The starting design is a nanobody that sits against a knottin (scorpion toxin-like) protein from Lupinus, using its framework as well as its three CDR loops. All structures and outcomes here are computed predictions, not laboratory measurements.

The target: MAEAFVKKMTLFIVVTLLVWKIQPAECNALNYPLSPCSQPDCMDNCKRILRELYIIGFCANISSCICIYI

The starting nanobody: DVQLVESGGGLVHPGGSLRLSCAASGRTSGIRVMGWFRQAPGKDREFVAAIILRSGSTYYADSVQGRFTISRDNDKNSVYLQMNSLKPEDTAVYYCAAAVVEEDDGRKKDSEYWGRGTQVTVSS

Computed backbone of the complex, before any changes:
């Protein structure tokens, strides 16, 4: 009974991990307070914080920079 | 490697509507985000709207929230900006932008591409 349960859980974990590997990366967003927000400063801060994960940054208003990342 | 072509600009009275289109061509498979920026004479270029192509999630500048709607057609590699309740302060050149993510030599490479822009004039 315990051995069959462990085998079932192991198979479930392996299948779940295989599905995870084939799913494409999702983009995420964070709101970075930046006052005043300028487009160049927003992008520079997003790149500094997120480095390799950075995709793009933009000012939603004068005090808010939104960073998109993977 | 990516070309962006805007269309749909023009002259309209306050309270009117326009629909901008942006078609992407070339190496489009890496495009993750598309959006619109605008630049009025004597001002810095500012964000208007963006859409994440895979999820459809949208983002708007506060100044256009509720009046403008960005949408996508992934089959045509195109995005659209429906602009309603236009005001004189919306007068600007509107630029389409695309953020592209590629791998180069095992490392992630980011690129931004811009269109030539389309003029929108709102005049009373």
């Amino acid at each position: 009974m315990a051995e069959a349960f462990v085998k079932k859980m192991t198979l479930f974990i392996v299948v779940t991990l295989l599905v995870w590997k084939i799913q494409p990366a999702e983009c995420n967003a964070l709101n970075y307070p930046l006052s005043p927000c300028s487009q160049p400063d927003c992008m520079d801060n997003c790149k500094r914080i997120l480095r390799e994960l950075y995709i793009i940054g933009f000012c939603a208003n004068i005090s808010s920079c939104i960073c998109i990342y993977i | 490697d990516v070309q962006l072509v805007e269309s749909g600009g023009g002259l309209v009275h306050p309270g009117g509507s326009l629909r901008l289109s942006c078609a992407a061509s070339g190496r489009t498979s890496g495009i993750r985000v598309m959006g619109w920026f605008r630049q009025a004479p004597g001002k810095d270029r500012e964000f208007v709207a963006a859409i994440i192509l895979r999820s459809g999630s949208t983002y708007y500048a506060d100044s256009v929230q509720g009046r403008f709607t960005i949408s996508r057609d992934n089959d045509k590699n195109s995005v659209y900006l429906q602009m309603n309740s236009l005001k004189p302060e919306d007068t600007a050149v509107y630029y389409c932008a695309a953020a592209v993510v590629e791998e180069d030599d095992g490392r992630k490479k980011d690129s931004e591409y811009w269109g030539r822009g389309t003029q929108v004039t709102v005049s009373s």

Numbering runs sequentially along each chain rather than following an antibody scheme. The binder's F37, F47, A50 and Y59 gather around target F58, while its V33 and A99 meet target I56 and its R32 and V101 meet target I55. Flanking this hydrophobic strand surface, binder D62 hydrogen-bonds to target A60 and N61, and binder K108 to the backbone of target E52 and Y54.

What does V33I do in CDR1? It is predicted to be tolerated. Isoleucine keeps valine's contact with target I56 and also reaches I68, but the extra reach brings no clear gain, so the starting sequence remains the working design.

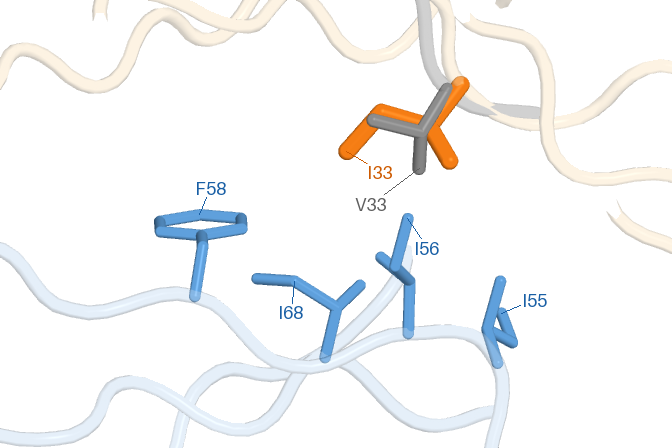
V33I, with the old side chain in gray, the new one in orange and target I55, I56, F58 and I68 in blue. Only one of the repeated predictions is pictured each time, with dashes for its possible hydrogen bonds; some don't hold up in repeat predictions, and the text doesn't count them.

How does E112L fare in CDR3? This edit is predicted to be advantageous. Glutamate only grazes target M43, Y54 and I56, whereas leucine settles against M43 on the helix and I56 on the strand. A nonpolar side chain probably suits these greasy neighbors better than a charge does. E112L enters the working design.

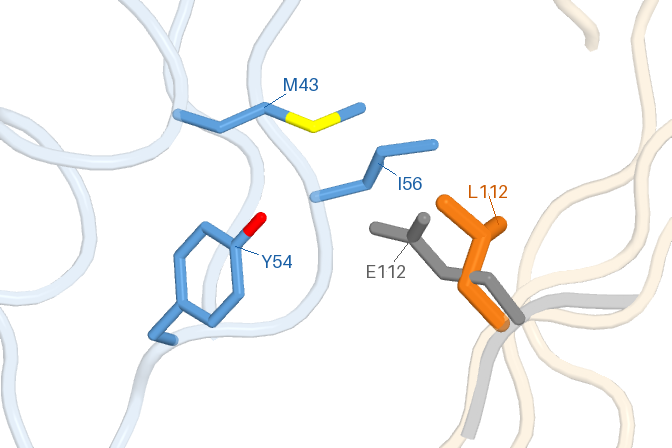
E112L beside target M43, Y54 and I56.

What about R54H in CDR2? The prediction is essentially unchanged, and arginine stays. It brushes the target loop at P24, A25 and E26, and histidine brushes only E26, so there seems to be little to lose.

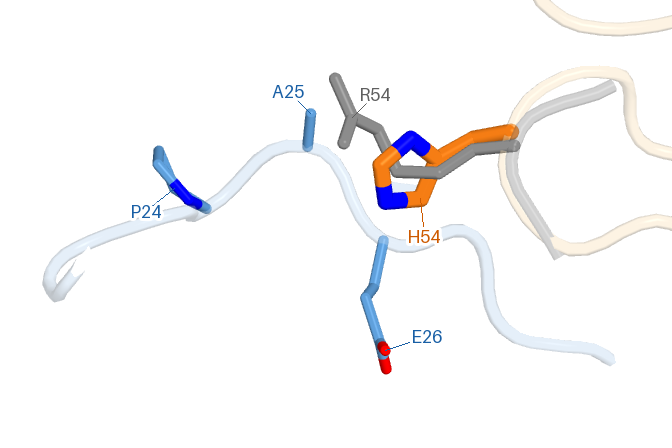
R54H near target P24, A25 and E26.

Does D110S in CDR3 make a difference? Yes, it is predicted to be advantageous. Aspartate hardly engages target Y54, but serine hydrogen-bonds to that residue's backbone and rests against I55, which binder R32 now leaves. A small, neutral side chain may approach the backbone more easily than a carboxylate can. The working design becomes D110S/E112L.

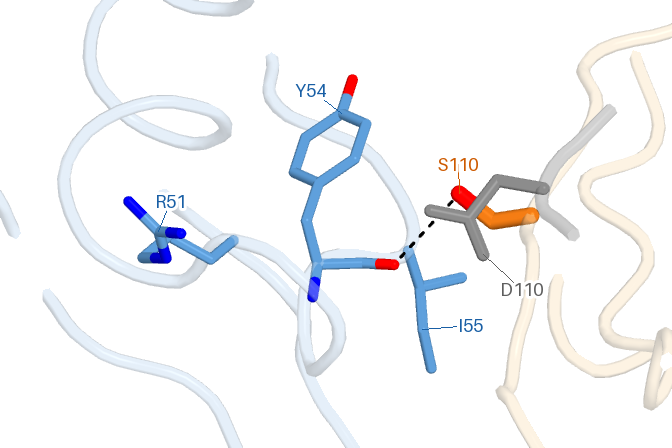
D110S with target R51, Y54 and I55.

What happens with K108R, in the same loop? The swap is predicted to be tolerated. Either long, positive side chain lies against target I70. Binder S110 picks up a hydrogen bond to the backbone of target I55, but no overall benefit follows, and lysine is kept.

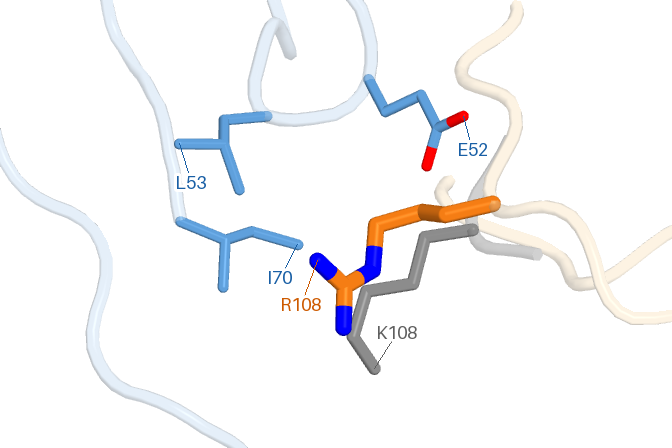
K108R alongside target E52, L53 and I70.

And S110Y? This mutant is predicted to be severely damaging and is dropped. Tyrosine reaches target K47 and Y54 but gives up serine's backbone hydrogen bond and its contact with target I55. Binder R32 returns to I55, apparently without making up for the lost close fit.

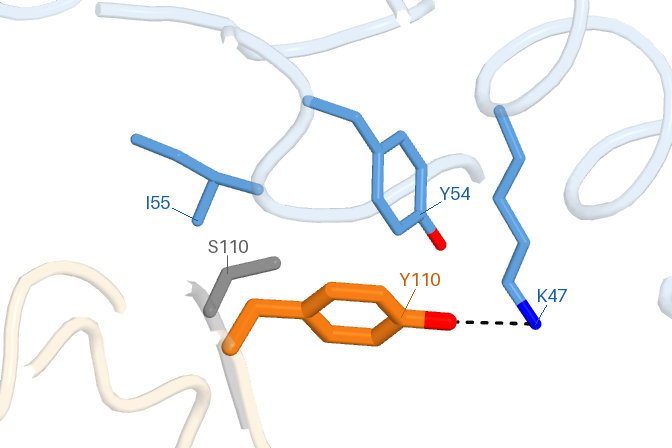
S110Y among target K47, Y54 and I55.

How does R54K compare? Lysine is predicted to be tolerated, though it is not adopted. In the current working design, arginine forms a salt bridge with target E26. Lysine still touches E26 without that bridge, which suggests that the pairing contributes little.

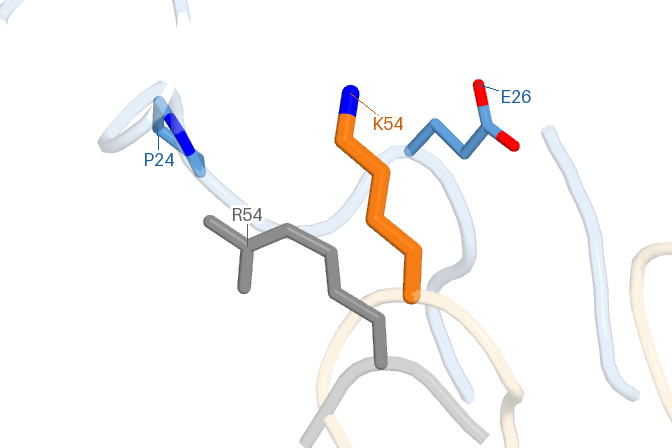
R54K next to target P24 and E26.

What comes of R32K in CDR1? Its predicted effect is neutral. Arginine here only skims target C27, while lysine leans on target I55. Binder V101 and S110 already cover that residue, perhaps making the new contact redundant, and R32 stays.

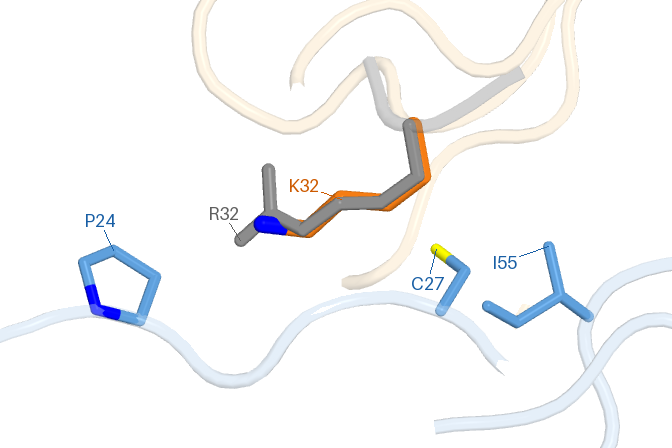
R32K with target P24, C27 and I55.

Next door, what does V33Y do? It is predicted to be highly damaging, so valine remains. Tyrosine keeps target I56 and adds F58, but binder A99 loses I56, binder V101 loses I55, and the hydrogen bond from binder S110 moves from target Y54 to I55. Since isoleucine fits here, the likely problem is a ring large enough to displace CDR3.

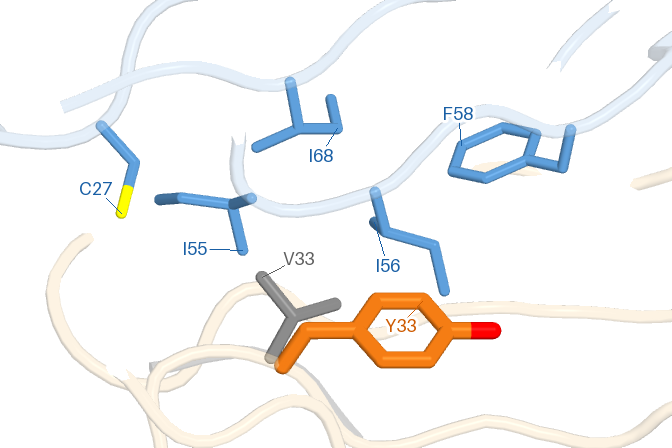
V33Y amid target C27, I55, I56, F58 and I68.

What is the effect of A99L in CDR3? The edit is predicted to be very damaging and is discarded. Alanine sits directly against target I56, whereas the mutant cannot be placed reliably on the target. Crowding is a plausible cause, but there are no dependable new contacts to confirm it.

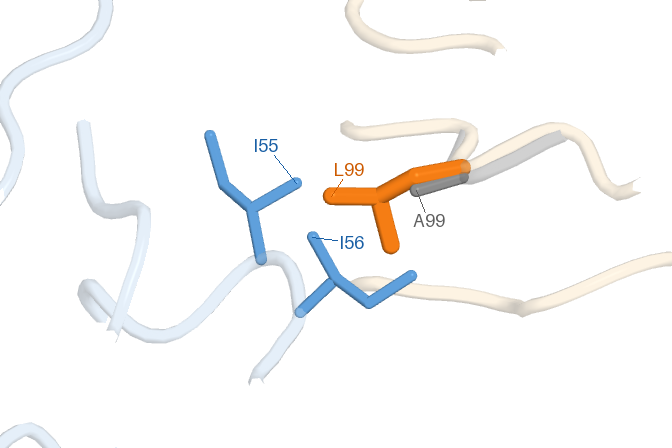
A99L laid onto the earlier design's pose, with target I55 and I56.

Where does L112G lead? Glycine is predicted to be damaging. With no side chain, it gives up leucine's hold on target M43 and I56 and makes no lasting contact of its own. That hydrophobic packing appears to matter, and leucine is retained.

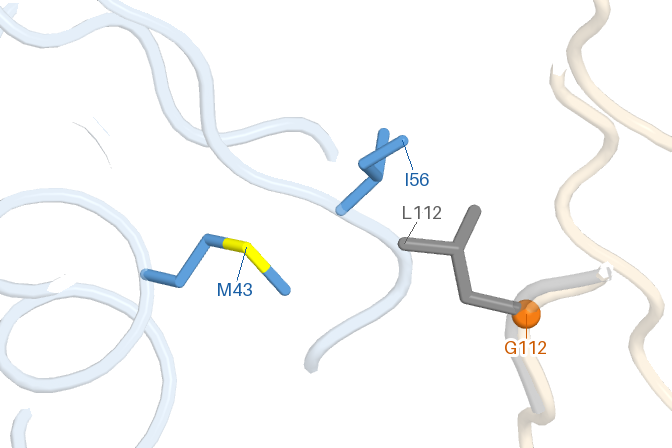
L112G beside target M43 and I56.

How about L112D? This too is predicted to be damaging and is set aside. Aspartate makes only glancing contact with target M43, Y54, I55 and I56, and a new contact between binder A99 and target I55 does not rescue it. Like the original glutamate, it seems poorly matched to a nonpolar patch.

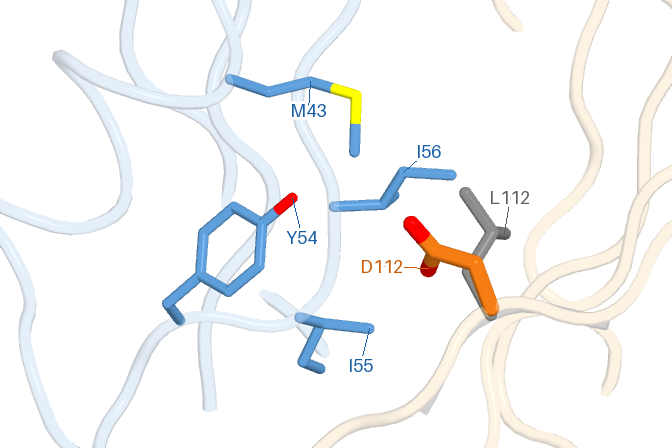
L112D near target M43, Y54, I55 and I56.

Does V100A in CDR3 change anything? Very little: it is predicted to be tolerated, and the working design keeps valine. Neither side chain engages the target consistently, which may explain the indifference even though both neighboring positions belong to the interface.

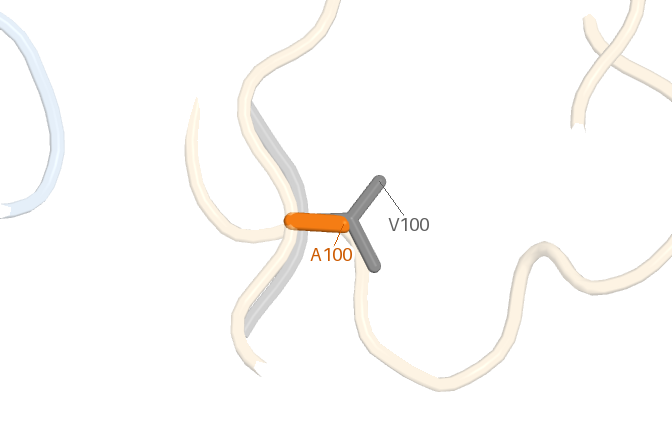
V100A, with no target residue close enough to be drawn.

What follows from A50F in CDR2? The change is predicted to be strongly damaging and is not kept. Alanine touches target F58, and phenylalanine touches both F58 and I56. However, binder V33 and A99 lose target I56, and binder L112 loses target M43. The ring seems to win its own contact by wedging the surrounding interface apart.

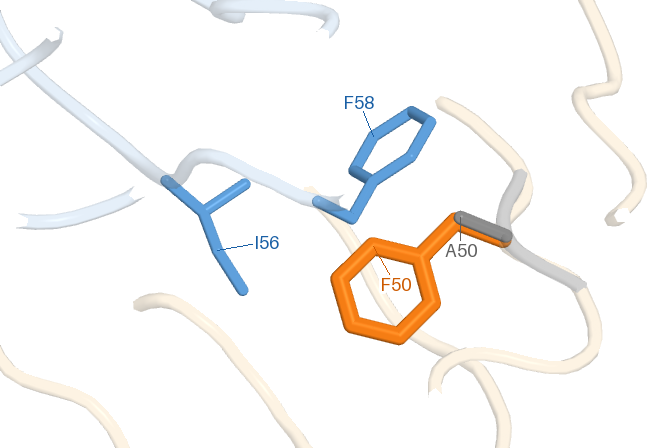
A50F with target I56 and F58.

How does the design respond to K108Y? Tyrosine is predicted to be tolerated. It meets target I70 just as lysine does, although binder A99 slips off target I56. A positive charge looks dispensable at this position, but with nothing gained, lysine stays.

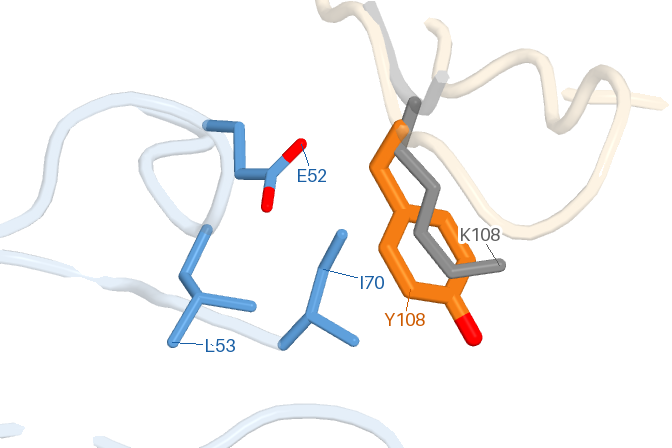
K108Y alongside target E52, L53 and I70.

What does S110H bring? It is predicted to be severely damaging, and serine is retained. Histidine preserves the hydrogen bond to the backbone of target Y54, yet lies against Y54 instead of I55, while binder R32 regains target I55. The bond alone is evidently not enough. Taken with tyrosine, this suggests that the position needs a small residue able to tuck against I55.

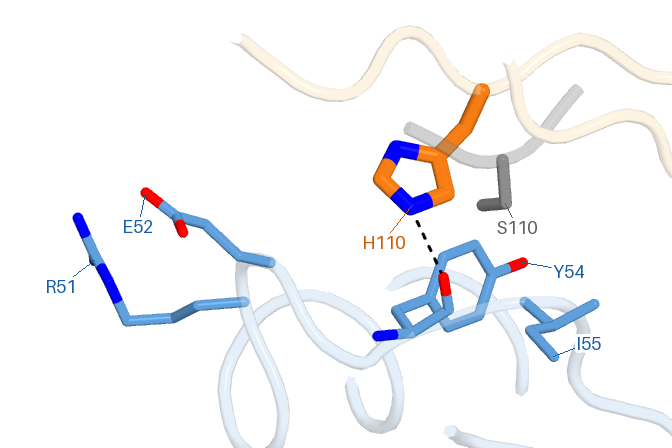
S110H among target R51, E52, Y54 and I55.

And Y59F in CDR2? Removing the hydroxyl is predicted to be tolerated. Both rings contact target A29, F58, I66 and I68, so the aromatic surface probably does the work. Binder R32 also picks up target I55, without clear benefit, and the edit is not carried forward.

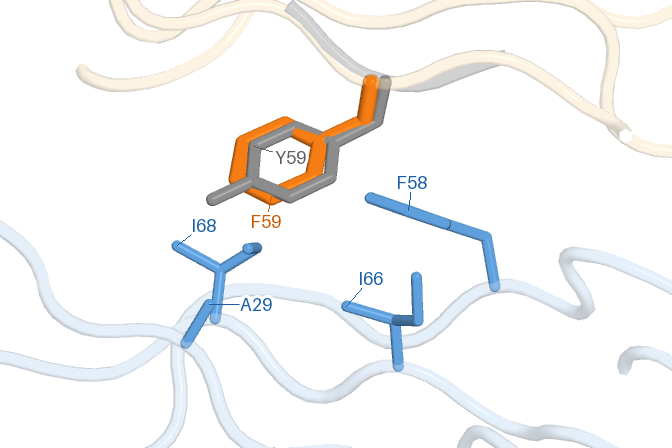
Y59F against target A29, F58, I66 and I68.

The best design overall is D110S/E112L, which is predicted to be far better than the start and has a confidently modelled interface.

Its sequence: DVQLVESGGGLVHPGGSLRLSCAASGRTSGIRVMGWFRQAPGKDREFVAAIILRSGSTYYADSVQGRFTISRDNDKNSVYLQMNSLKPEDTAVYYCAAAVVEEDDGRKKSSLYWGRGTQVTVSS

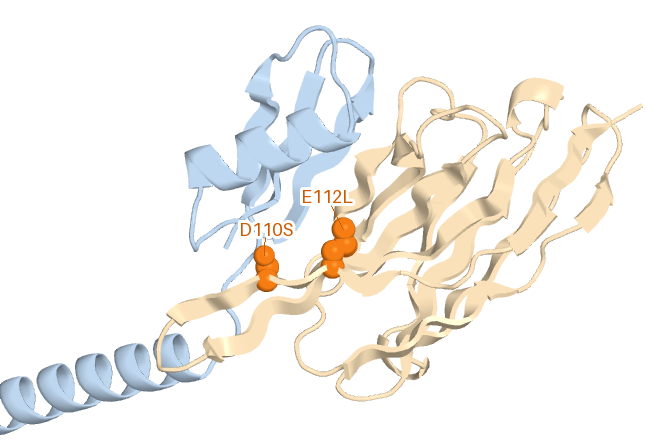
The whole final complex, with the target in pale blue, the binder in pale orange and the D110S/E112L side chains as orange spheres.

So what does this target want from a binder? The predictions favor a snug, nonpolar cover over its I55, I56 and F58, supplied by binder V33, F37, F47, A50, Y59, A99 and V101. Around that core, binder D62 hydrogen-bonds to target A60 and N61, and binder R107 forms a salt bridge with target E52, though no edit tests either. The predicted gains lie in CDR3: leucine at 112 to span target M43 and I56, and a small, neutral serine at 110 to meet the backbone of target Y54 while fitting against I55.

Elsewhere on the binder, the predictions favor alanine at 50 and 99 and accept valine or isoleucine at 33 and tyrosine or phenylalanine at 59. Positions 32, 54, 100 and 108 tolerate the substitutions tried. What they disfavor is an acid or glycine at 112, aspartate at 110, and above all bulky side chains at 33, 50, 99 or 110, where a new contact can come at the expense of the existing fit.